Nanobody design against an actinomycete Lrp/AsnC family regulator

A proline, set in a loop just past the end of a helix, is the most distinctive residue of this site on an Lrp/AsnC family transcriptional regulator from Actinomycetes. The binder is a 122-residue nanobody, numbered sequentially along its chain and not by an antibody scheme. The structures and binding changes described here are computational predictions, and none is an experimental observation.

Target sequence (possibly one domain of the protein): MYSLDATDARILLARDSSLDSPLVELSNRLGLSRNTVHARLKRLRRTGALGSPSATLSPSSLERPLIAFVTLSVSQQLIDSVYEAIAGIPEVIEAHTTTGEADLMLRVIARDTVDLHRITQSIQLAPGVQRSSTCVATTEVISYRMSPLLDQLATGN

Starting nanobody: QVQLQESGGGSVQPGGSLTLSCAASGYTDGIIYMGWFRQAPGKENEGVAAIYIKNGATTYADSVKGRFTISRDNAKDTVYLRMNSLKPEDTAIYYCASLSRGENGNYARYYWGQGTQVTVSS

This is the structural model for those sequences.
């Protein structure tokens, strides 16, 4: 629906380096009018290109530094019920259907390994879950980010 | 908020049977599923059985399949765990648990009962 252009990317990258910058500071840094910056940001929020601020919280800020990826094989007869169950688990912060042998991949955050076990047992116990497999993340090598692609868009590369 | 109360625990000889019950009260319209977990001394919590409230679908841990049956009474917001062919390894505190949305509706939480002791010994 809405595609970002180079001006949008420049605005977003400038905001990343100074989230609380006044509009006048952003416009001066970018060489754009304040009205242009304001209109672009308003459009980005309105079109949903910018998500909610809470989506950028680090899991450790919620005292849940342990990250795990859980894959599930599920009964297709019960798959919508499984969706409801996993959507109801607050520690499941992301879930996708996947190709291959597994049906779902979940991103789970937990306080520690005992907490993770509690969460994964609750997932596995949900009716319709046939098999689950958990991989604990050990080191975050790259954080979730869009900035390299925004840099390409902003510079035309 | 949902509140869960277990009953039916006790002592039984190997090969015996018990039925546990778990009554849900308070705000029960948000319950997604109810189930049973157990914790034996020195061991981790283990999921035992669960049932979806809307469609009645059930699941069981491999260790109890064929021996335990979960069921529910829709009119009373109560689930039952019928435990047959009990073994000493089934000795544990059994907890009723619910994944349930609260009255303000956005996210589910786990609610736990206080636990009921099941002891299987000769």
């Amino acid at each position: 629906m809405y595609s970002l252009d180079a001006t949008d990317a420049r605005i977003l990258l400038a905001r990343d380096s100074s989230l609380d910058s006044p509009l006048v500071e952003l416009s001066n840094r970018l060489g754009l009018s304040r009205n242009t910056v304001h209109a672009r940001l308003k459009r980005l929020r309105r079109t949903g290109a910018l998500g909610s601020p809470s989506a950028t919280l680090s899991p450790s800020s919620l005292e849940r530094p342990l990250i795990a990826f859980v894959t599930l094989s599920v009964s297709q007869q019960l798959i919508d019920s499984v969706y409801e169950a996993i959507a109801g688990i607050p520690e499941v912060i992301e879930a996708h259907t996947t190709t291959g042998e597994a049906d779902l991949m979940l991103r789970v955050i937990a306080r520690d390994t005992v907490d993770l076990h509690r969460i994964t047992q609750s997932i596995q116990l949900a009716p319709g879950v046939q098999r689950s497999s958990t991989c604990v993340a050990t080191t975050e090598v790259i954080s979730y980010r869009m900035s390299p692609l925004l840099d390409q868009l902003a510079t035309g590369n | 908020q949902v509140q869960l109360q277990e009953s039916g625990g006790g002592s039984v000889q190997p090969g015996g049977s018990l039925t546990l019950s778990c009554a849900a009260s308070g705000y029960t319209d948000g319950i997604i599923y109810m189930g049973w977990f157990r914790q034996a001394p020195g061991k981790e919590n283990e999921g035992v059985a669960a049932i979806y409230i809307k469609n009645g679908a059930t699941t069981y841990a491999d260790s109890v399949k064929g021996r335990f049956t979960i069921s529910r009474d829709n009119a009373k917001d109560t689930v039952y765990l019928r435990m047959n062919s009990l073994k000493p390894e089934d000795t544990a505190i059994y907890y009723c648990a619910s994944l349930s949305r609260g009255e303000n509706g956005n996210y589910a939480r786990y609610y736990w009962g206080q636990g009921t002791q099941v002891t299987v010994s000769s």

The proline is the target's P127. The site also includes the helix bearing S81, E84, A85 and G88 and the helix bearing Q121, S122 and L125. Mutations are always in the binder, and the residues they are said to contact are the target's. Each variant is built on, and compared with, the incumbent, the best design so far.

The first variant combines Y33F in CDR1, Y52I in CDR2 and A108G in CDR3. Y33 lies against A85 and A126 and hydrogen-bonds to the S122 backbone. Y52 contacts S81, A85 and P127, bonding to the backbones of S81 and P127, while A108 rests on G88. The combination is predicted to impair binding. No reliable binding geometry emerges, so the cause could lie at any of the three positions.

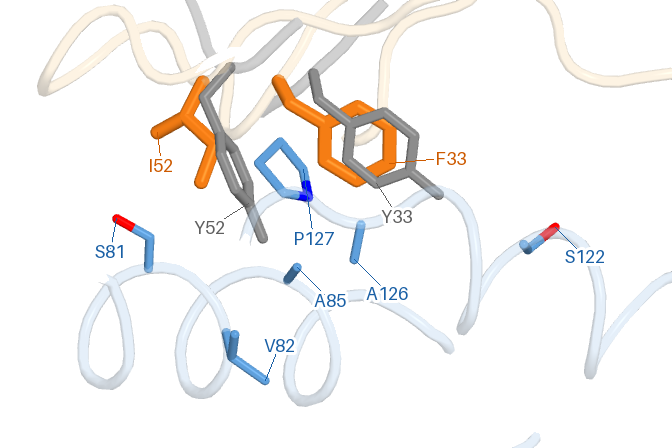
Y52I and Y33F near target S81, A85, S122 and P127, with old side chains gray, new ones orange and target residues blue. Each close-up shows one of several predicted models, with close polar atoms joined by dashes; only those that persist from model to model count as bonds in the text.

Y110W changes a CDR3 tyrosine that sits against S122 and hydrogen-bonds to it. As a result, predicted affinity is neither gained nor lost. Tryptophan keeps both interactions, plausibly because it too pairs a flat ring with a hydrogen-bond donor, and the binder's Y52 trades its bond to the S81 backbone for one to E84. The starting design remains the incumbent.

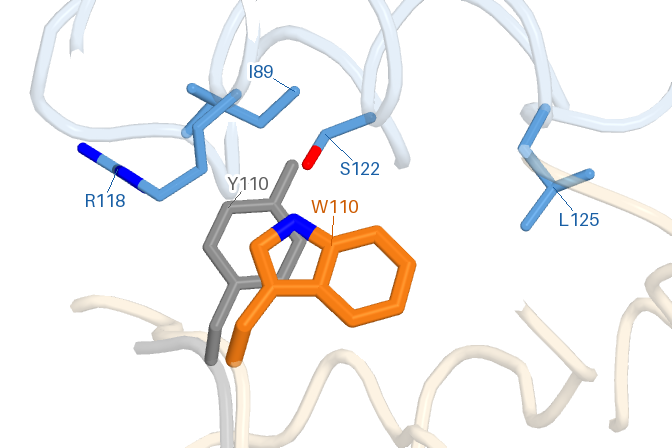
Y110W with target I89, R118, S122 and L125.

Y52L, T59L and Y110M replace the tyrosine spanning S81 and P127, a CDR2 threonine touching L125 and P127, and the tyrosine at S122. Together they are expected to disfavor complex formation strongly. The model cannot place this binder with any certainty. All three side chains lose a hydroxyl and two lose a ring, so either polarity or shape could be responsible.

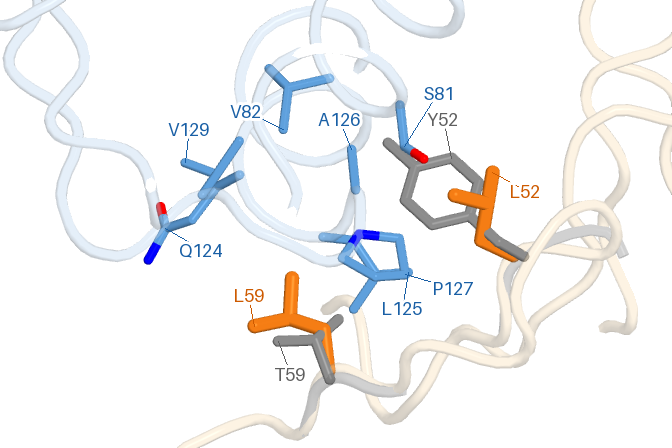
Y52L and T59L, overlaid on the earlier design's pose, near target S81, L125 and P127.

I51L and A57I alter CDR2, where I51 grazes P127 and A57 meets L78, while Y110K replaces the tyrosine at S122. If these are introduced, binding is predicted to weaken greatly. There is no dependable complex to inspect, though a lysine close to the target's R118 could suffer charge repulsion.

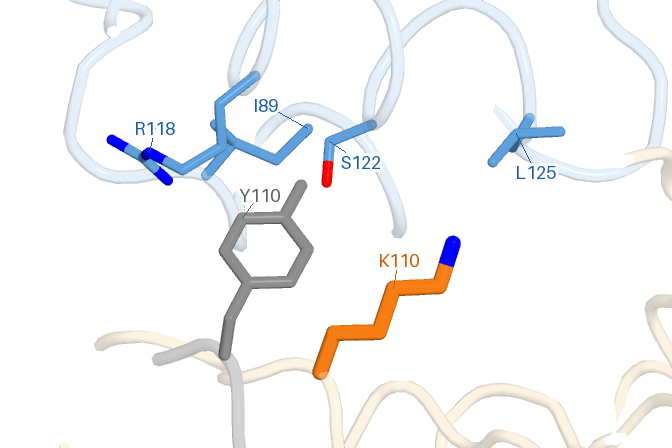
Y110K with target R118, S122 and L125.

Y52F, N55Y and T59P all fall in CDR2. Y52 bonds to the target backbone, N55 bonds to S81, and T59 lies on L125 and P127. The set severely impairs modelled binding, and the docking becomes uncertain. Phenylalanine cannot make the tyrosine's hydroxyl bonds, and proline may distort the strand that carries it.

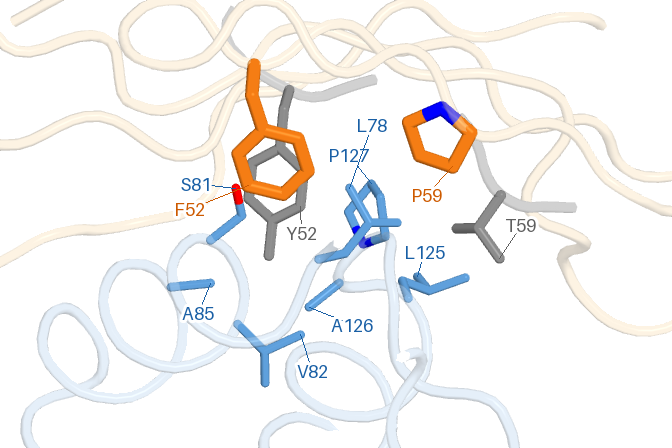
Y52F and T59P near target S81, L125 and P127.

Y52F, L99F and Y110F put phenylalanine in place of both hydrogen-bonding tyrosines and of a CDR3 leucine that touches A85, G88 and I89. With these mutations, affinity is predicted to fall. No clear binding mode is found. Lost hydroxyls or crowding at position 99 could each account for it.

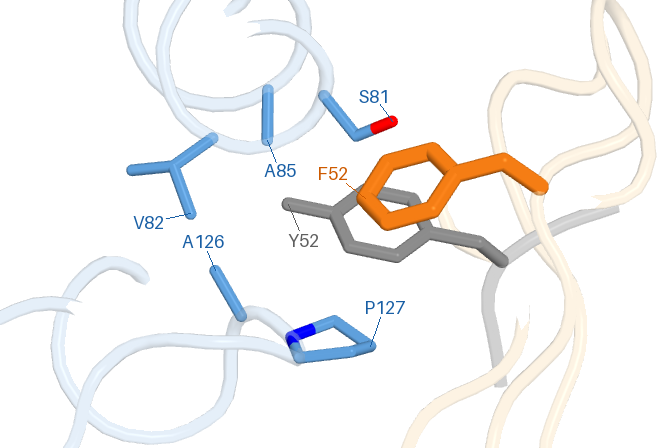
Y52F with target S81, A85 and P127.

Y33F, on its own, removes the hydroxyl from the ring that contacts A85 and A126 and bonds to the S122 backbone. It is predicted to favor complex formation, and the variant becomes the incumbent. The nanobody shifts, and F33 settles on A126 and P127. The binder's Y107 reaches P90, T59 reaches L78 and Y110 bonds to the S122 backbone, while its framework E44 leaves H117. This mostly nonpolar patch seems to suit a plain ring better than one tethered by a hydroxyl. The first variant's loss therefore points to Y52I, A108G or their combination with Y33F.

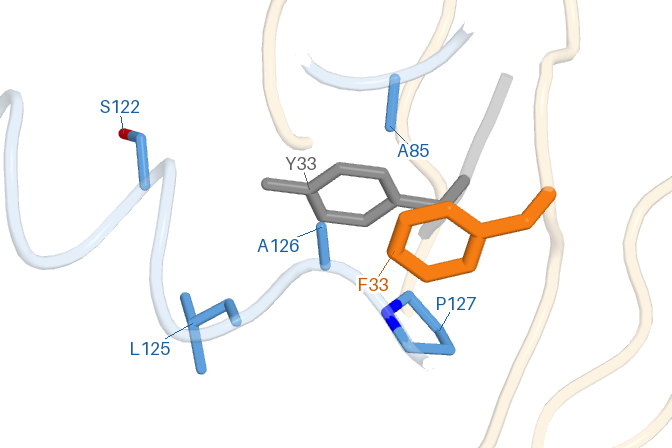
Y33F with target A85, S122, A126 and P127.

I32L, Y52S and A108L come next, on the F33 background. I32 in CDR1 touches E84 and A85, Y52 contacts S81 and P127 and bonds to the latter's backbone, and A108 rests on G88 with a bond between their backbones. With all three introduced, binding is expected to weaken sharply. No trustworthy pose results. Serine retains a hydroxyl but probably lacks the reach and surface of tyrosine.

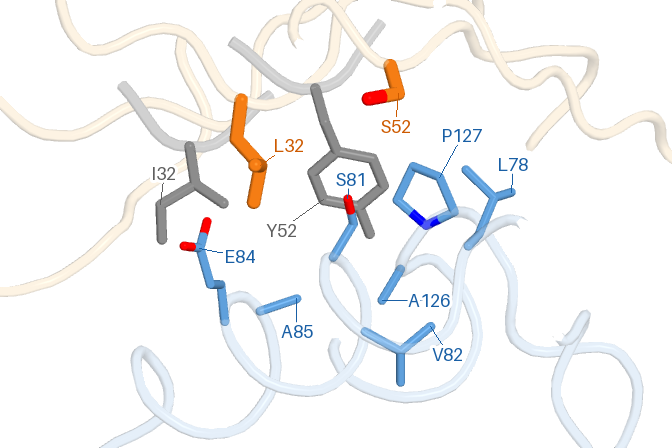
Y52S and I32L near target S81, E84, A85 and P127.

Y52S, L99E and N106E change the same tyrosine, the leucine that now touches A85, and a CDR3 asparagine that brushes A87. They are predicted to impair binding heavily, and the model settles on no geometry. Besides shrinking position 52, they bring negative charge toward the helix carrying E84, which may be unwelcome.

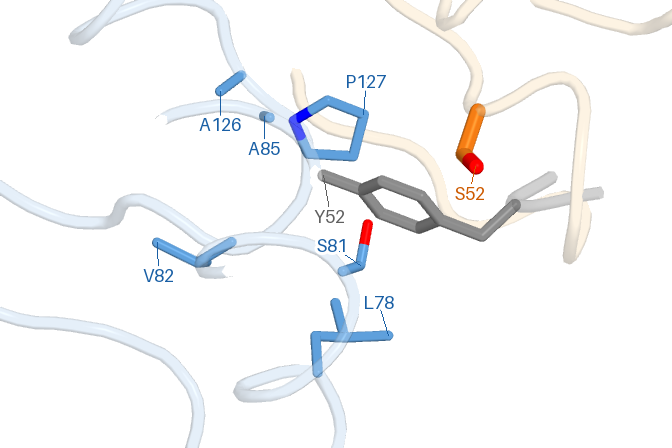
Y52S with target S81, A85 and P127.

Y52R, G102T and Y110F replace the tyrosine on S81 and P127, a CDR3 glycine with no regular target contact, and the tyrosine that now lies on S122 and L125 and bonds to the S122 and A126 backbones. As a result, much predicted affinity is lost. The placement is too uncertain to separate the charge at 52, the stiffer loop and the missing hydroxyl.

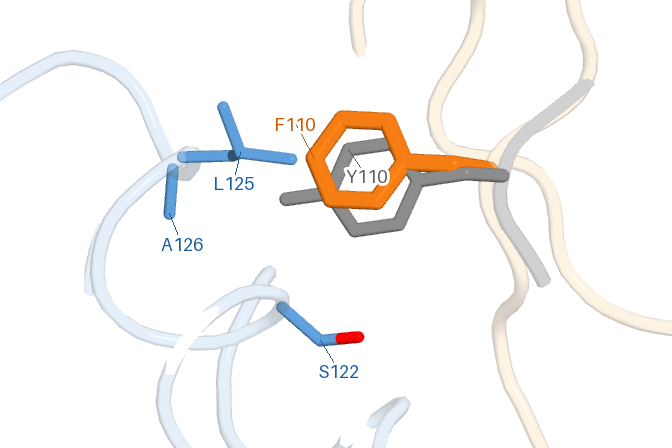
Y110F, overlaid on the earlier design's pose, with target S122, L125 and A126.

Y52M, G102T and R109E pair another replacement of the tyrosine at P127 with changes to two CDR3 residues that make no lasting target contact. They are computed to disfavor complex formation to a large degree. The binder has no well-defined position. Methionine offers neither ring nor hydroxyl, and the other mutations could act indirectly through loop shape or charge.

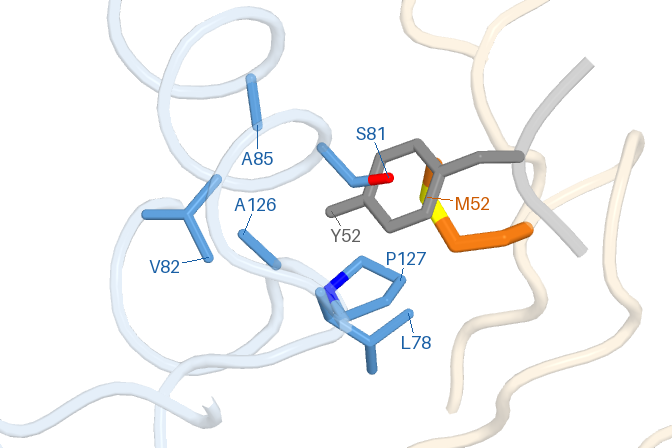
Y52M with target S81, A126 and P127.

A50L, T59P and N106Q affect a CDR2 alanine against P127, the threonine on L78 and P127, and the asparagine skimming A87. If they are introduced, predicted binding weakens greatly, and no convincing complex forms in the model. Y52 is intact here, so crowding beside P127 or a strand disturbed by proline is a reasonable suspect.

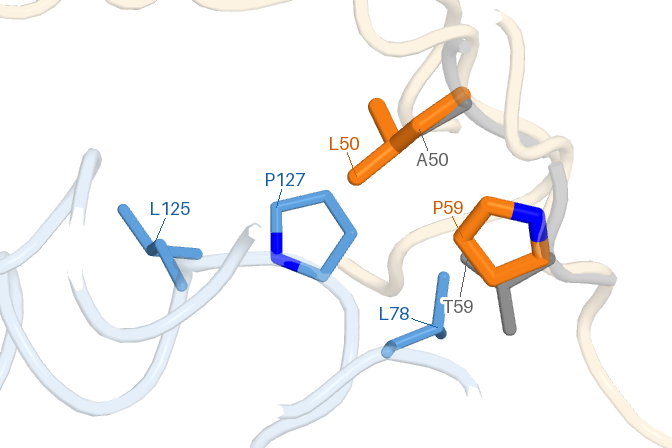
T59P and A50L, overlaid on the earlier design's pose, near target L78, L125 and P127.

I32L, A108L and Y110L place leucine where I32 touches E84 and A85, A108 meets G88, and Y110 bonds to the backbone around S122. The combination is predicted to improve binding greatly, and it becomes the incumbent. The pose shifts again. L32 touches E84, L108 covers A85 and G88 while keeping the backbone bond, and L110 moves onto Q121. F33 gains S81, A85 and L125, although the binder's Y52 loses its bond to the P127 backbone and its N55 the one to S81.

Better nonpolar packing appears to outweigh the lost hydrogen bonds, but no single leucine can be credited. I32L and A108L fared badly alongside Y52S, which suggests either that the serine was the problem or that they need L110.

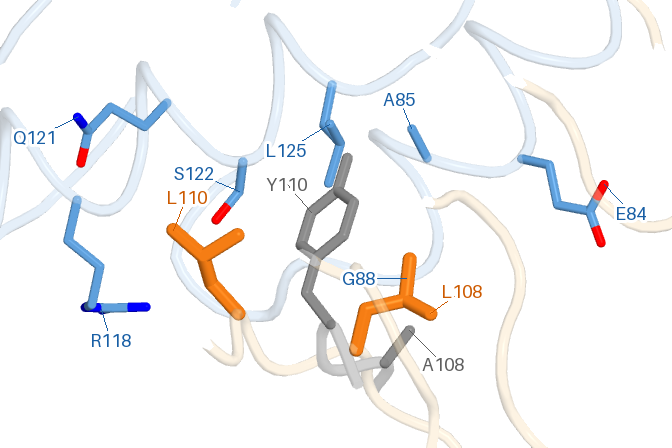
Y110L and A108L near target A85, G88, Q121 and S122.

A50F, Y52T and T59N revisit CDR2. In the new incumbent, A50 contacts L125 and P127, Y52 lies on S81 and bonds to E84, and T59 touches P127 and bonds to the G128 backbone. With these mutations, predicted affinity drops steeply. The docking is unresolved, but phenylalanine may not fit where alanine does, and threonine is probably too short to reach E84.

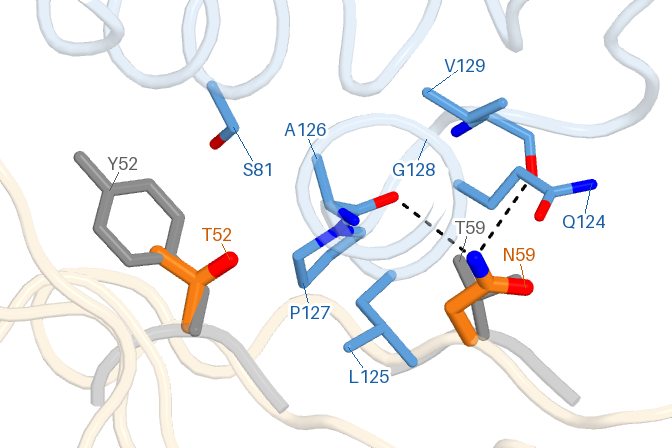
T59N and Y52T near target S81, P127 and G128.

Y52A, A57L and L110V change the tyrosine bonded to E84, an alanine at the fringe of L78 and P127, and the leucine on Q121. They are expected to disfavor complex formation strongly. No credible pose is available, though shortening two contacting side chains could leave gaps on both helices.

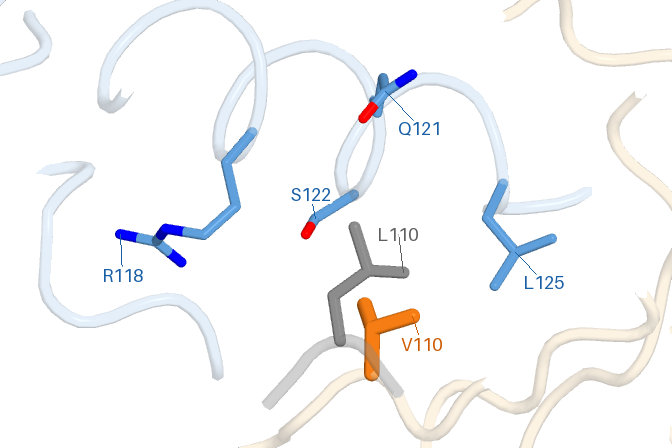
L110V with target R118, Q121, S122 and L125.

L99R alone replaces the leucine that now lies against S122. If it is introduced, binding is predicted to weaken greatly. The model finds no secure placement, but this loss belongs to one mutation. A long, charged side chain probably fits poorly in the largely nonpolar space near A85 and L125.

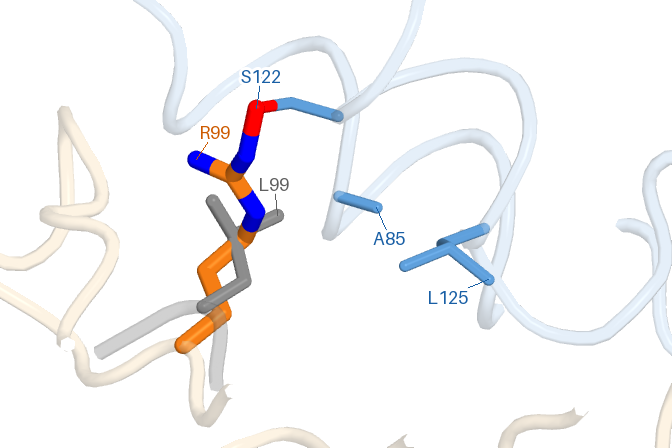
L99R with target A85, S122 and L125.

The best design overall carries I32L, Y33F, A108L and Y110L. It is predicted to bind far better than the starting nanobody, and its interface is modelled with confidence.

Final nanobody: QVQLQESGGGSVQPGGSLTLSCAASGYTDGILFMGWFRQAPGKENEGVAAIYIKNGATTYADSVKGRFTISRDNAKDTVYLRMNSLKPEDTAIYYCASLSRGENGNYLRLYWGQGTQVTVSS

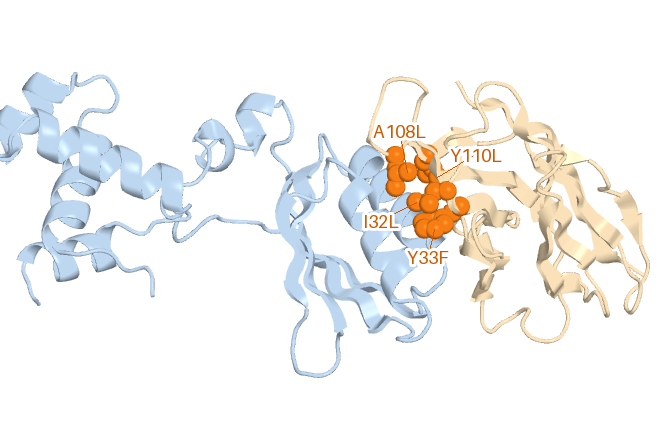
The final complex, with the target pale blue, the binder pale orange and side chains that differ from the start as orange spheres.

The predictions favor nonpolar coverage of the target's A85, L125, A126 and P127. Phenylalanine at binder position 33 spans these residues, and its advantage over tyrosine is the one gain tied to a single mutation. Leucines at 32, 108 and 110 are favored as a set, meeting E84, A85, G88 and Q121, with the 108 backbone bonded to G88. The binder's framework F37 and W112 add packing at Q121, and its Y107 rests on P90.

In CDR2, the predictions favor keeping tyrosine at 52, with its ring on S81 and a hydrogen bond to E84, and keeping the compact A50 and T59 against P127. Every variant that replaces one of these fares worse, though always with other mutations present. Position 99 is best left as leucine: arginine there is disfavored by itself, and glutamate and phenylalanine appear only in losing combinations. Added charge at the interface, bulk at 50 and proline at 59 are best avoided on the same indirect evidence, while a hydrogen bond at 33 or 110 can be given up when the packing improves.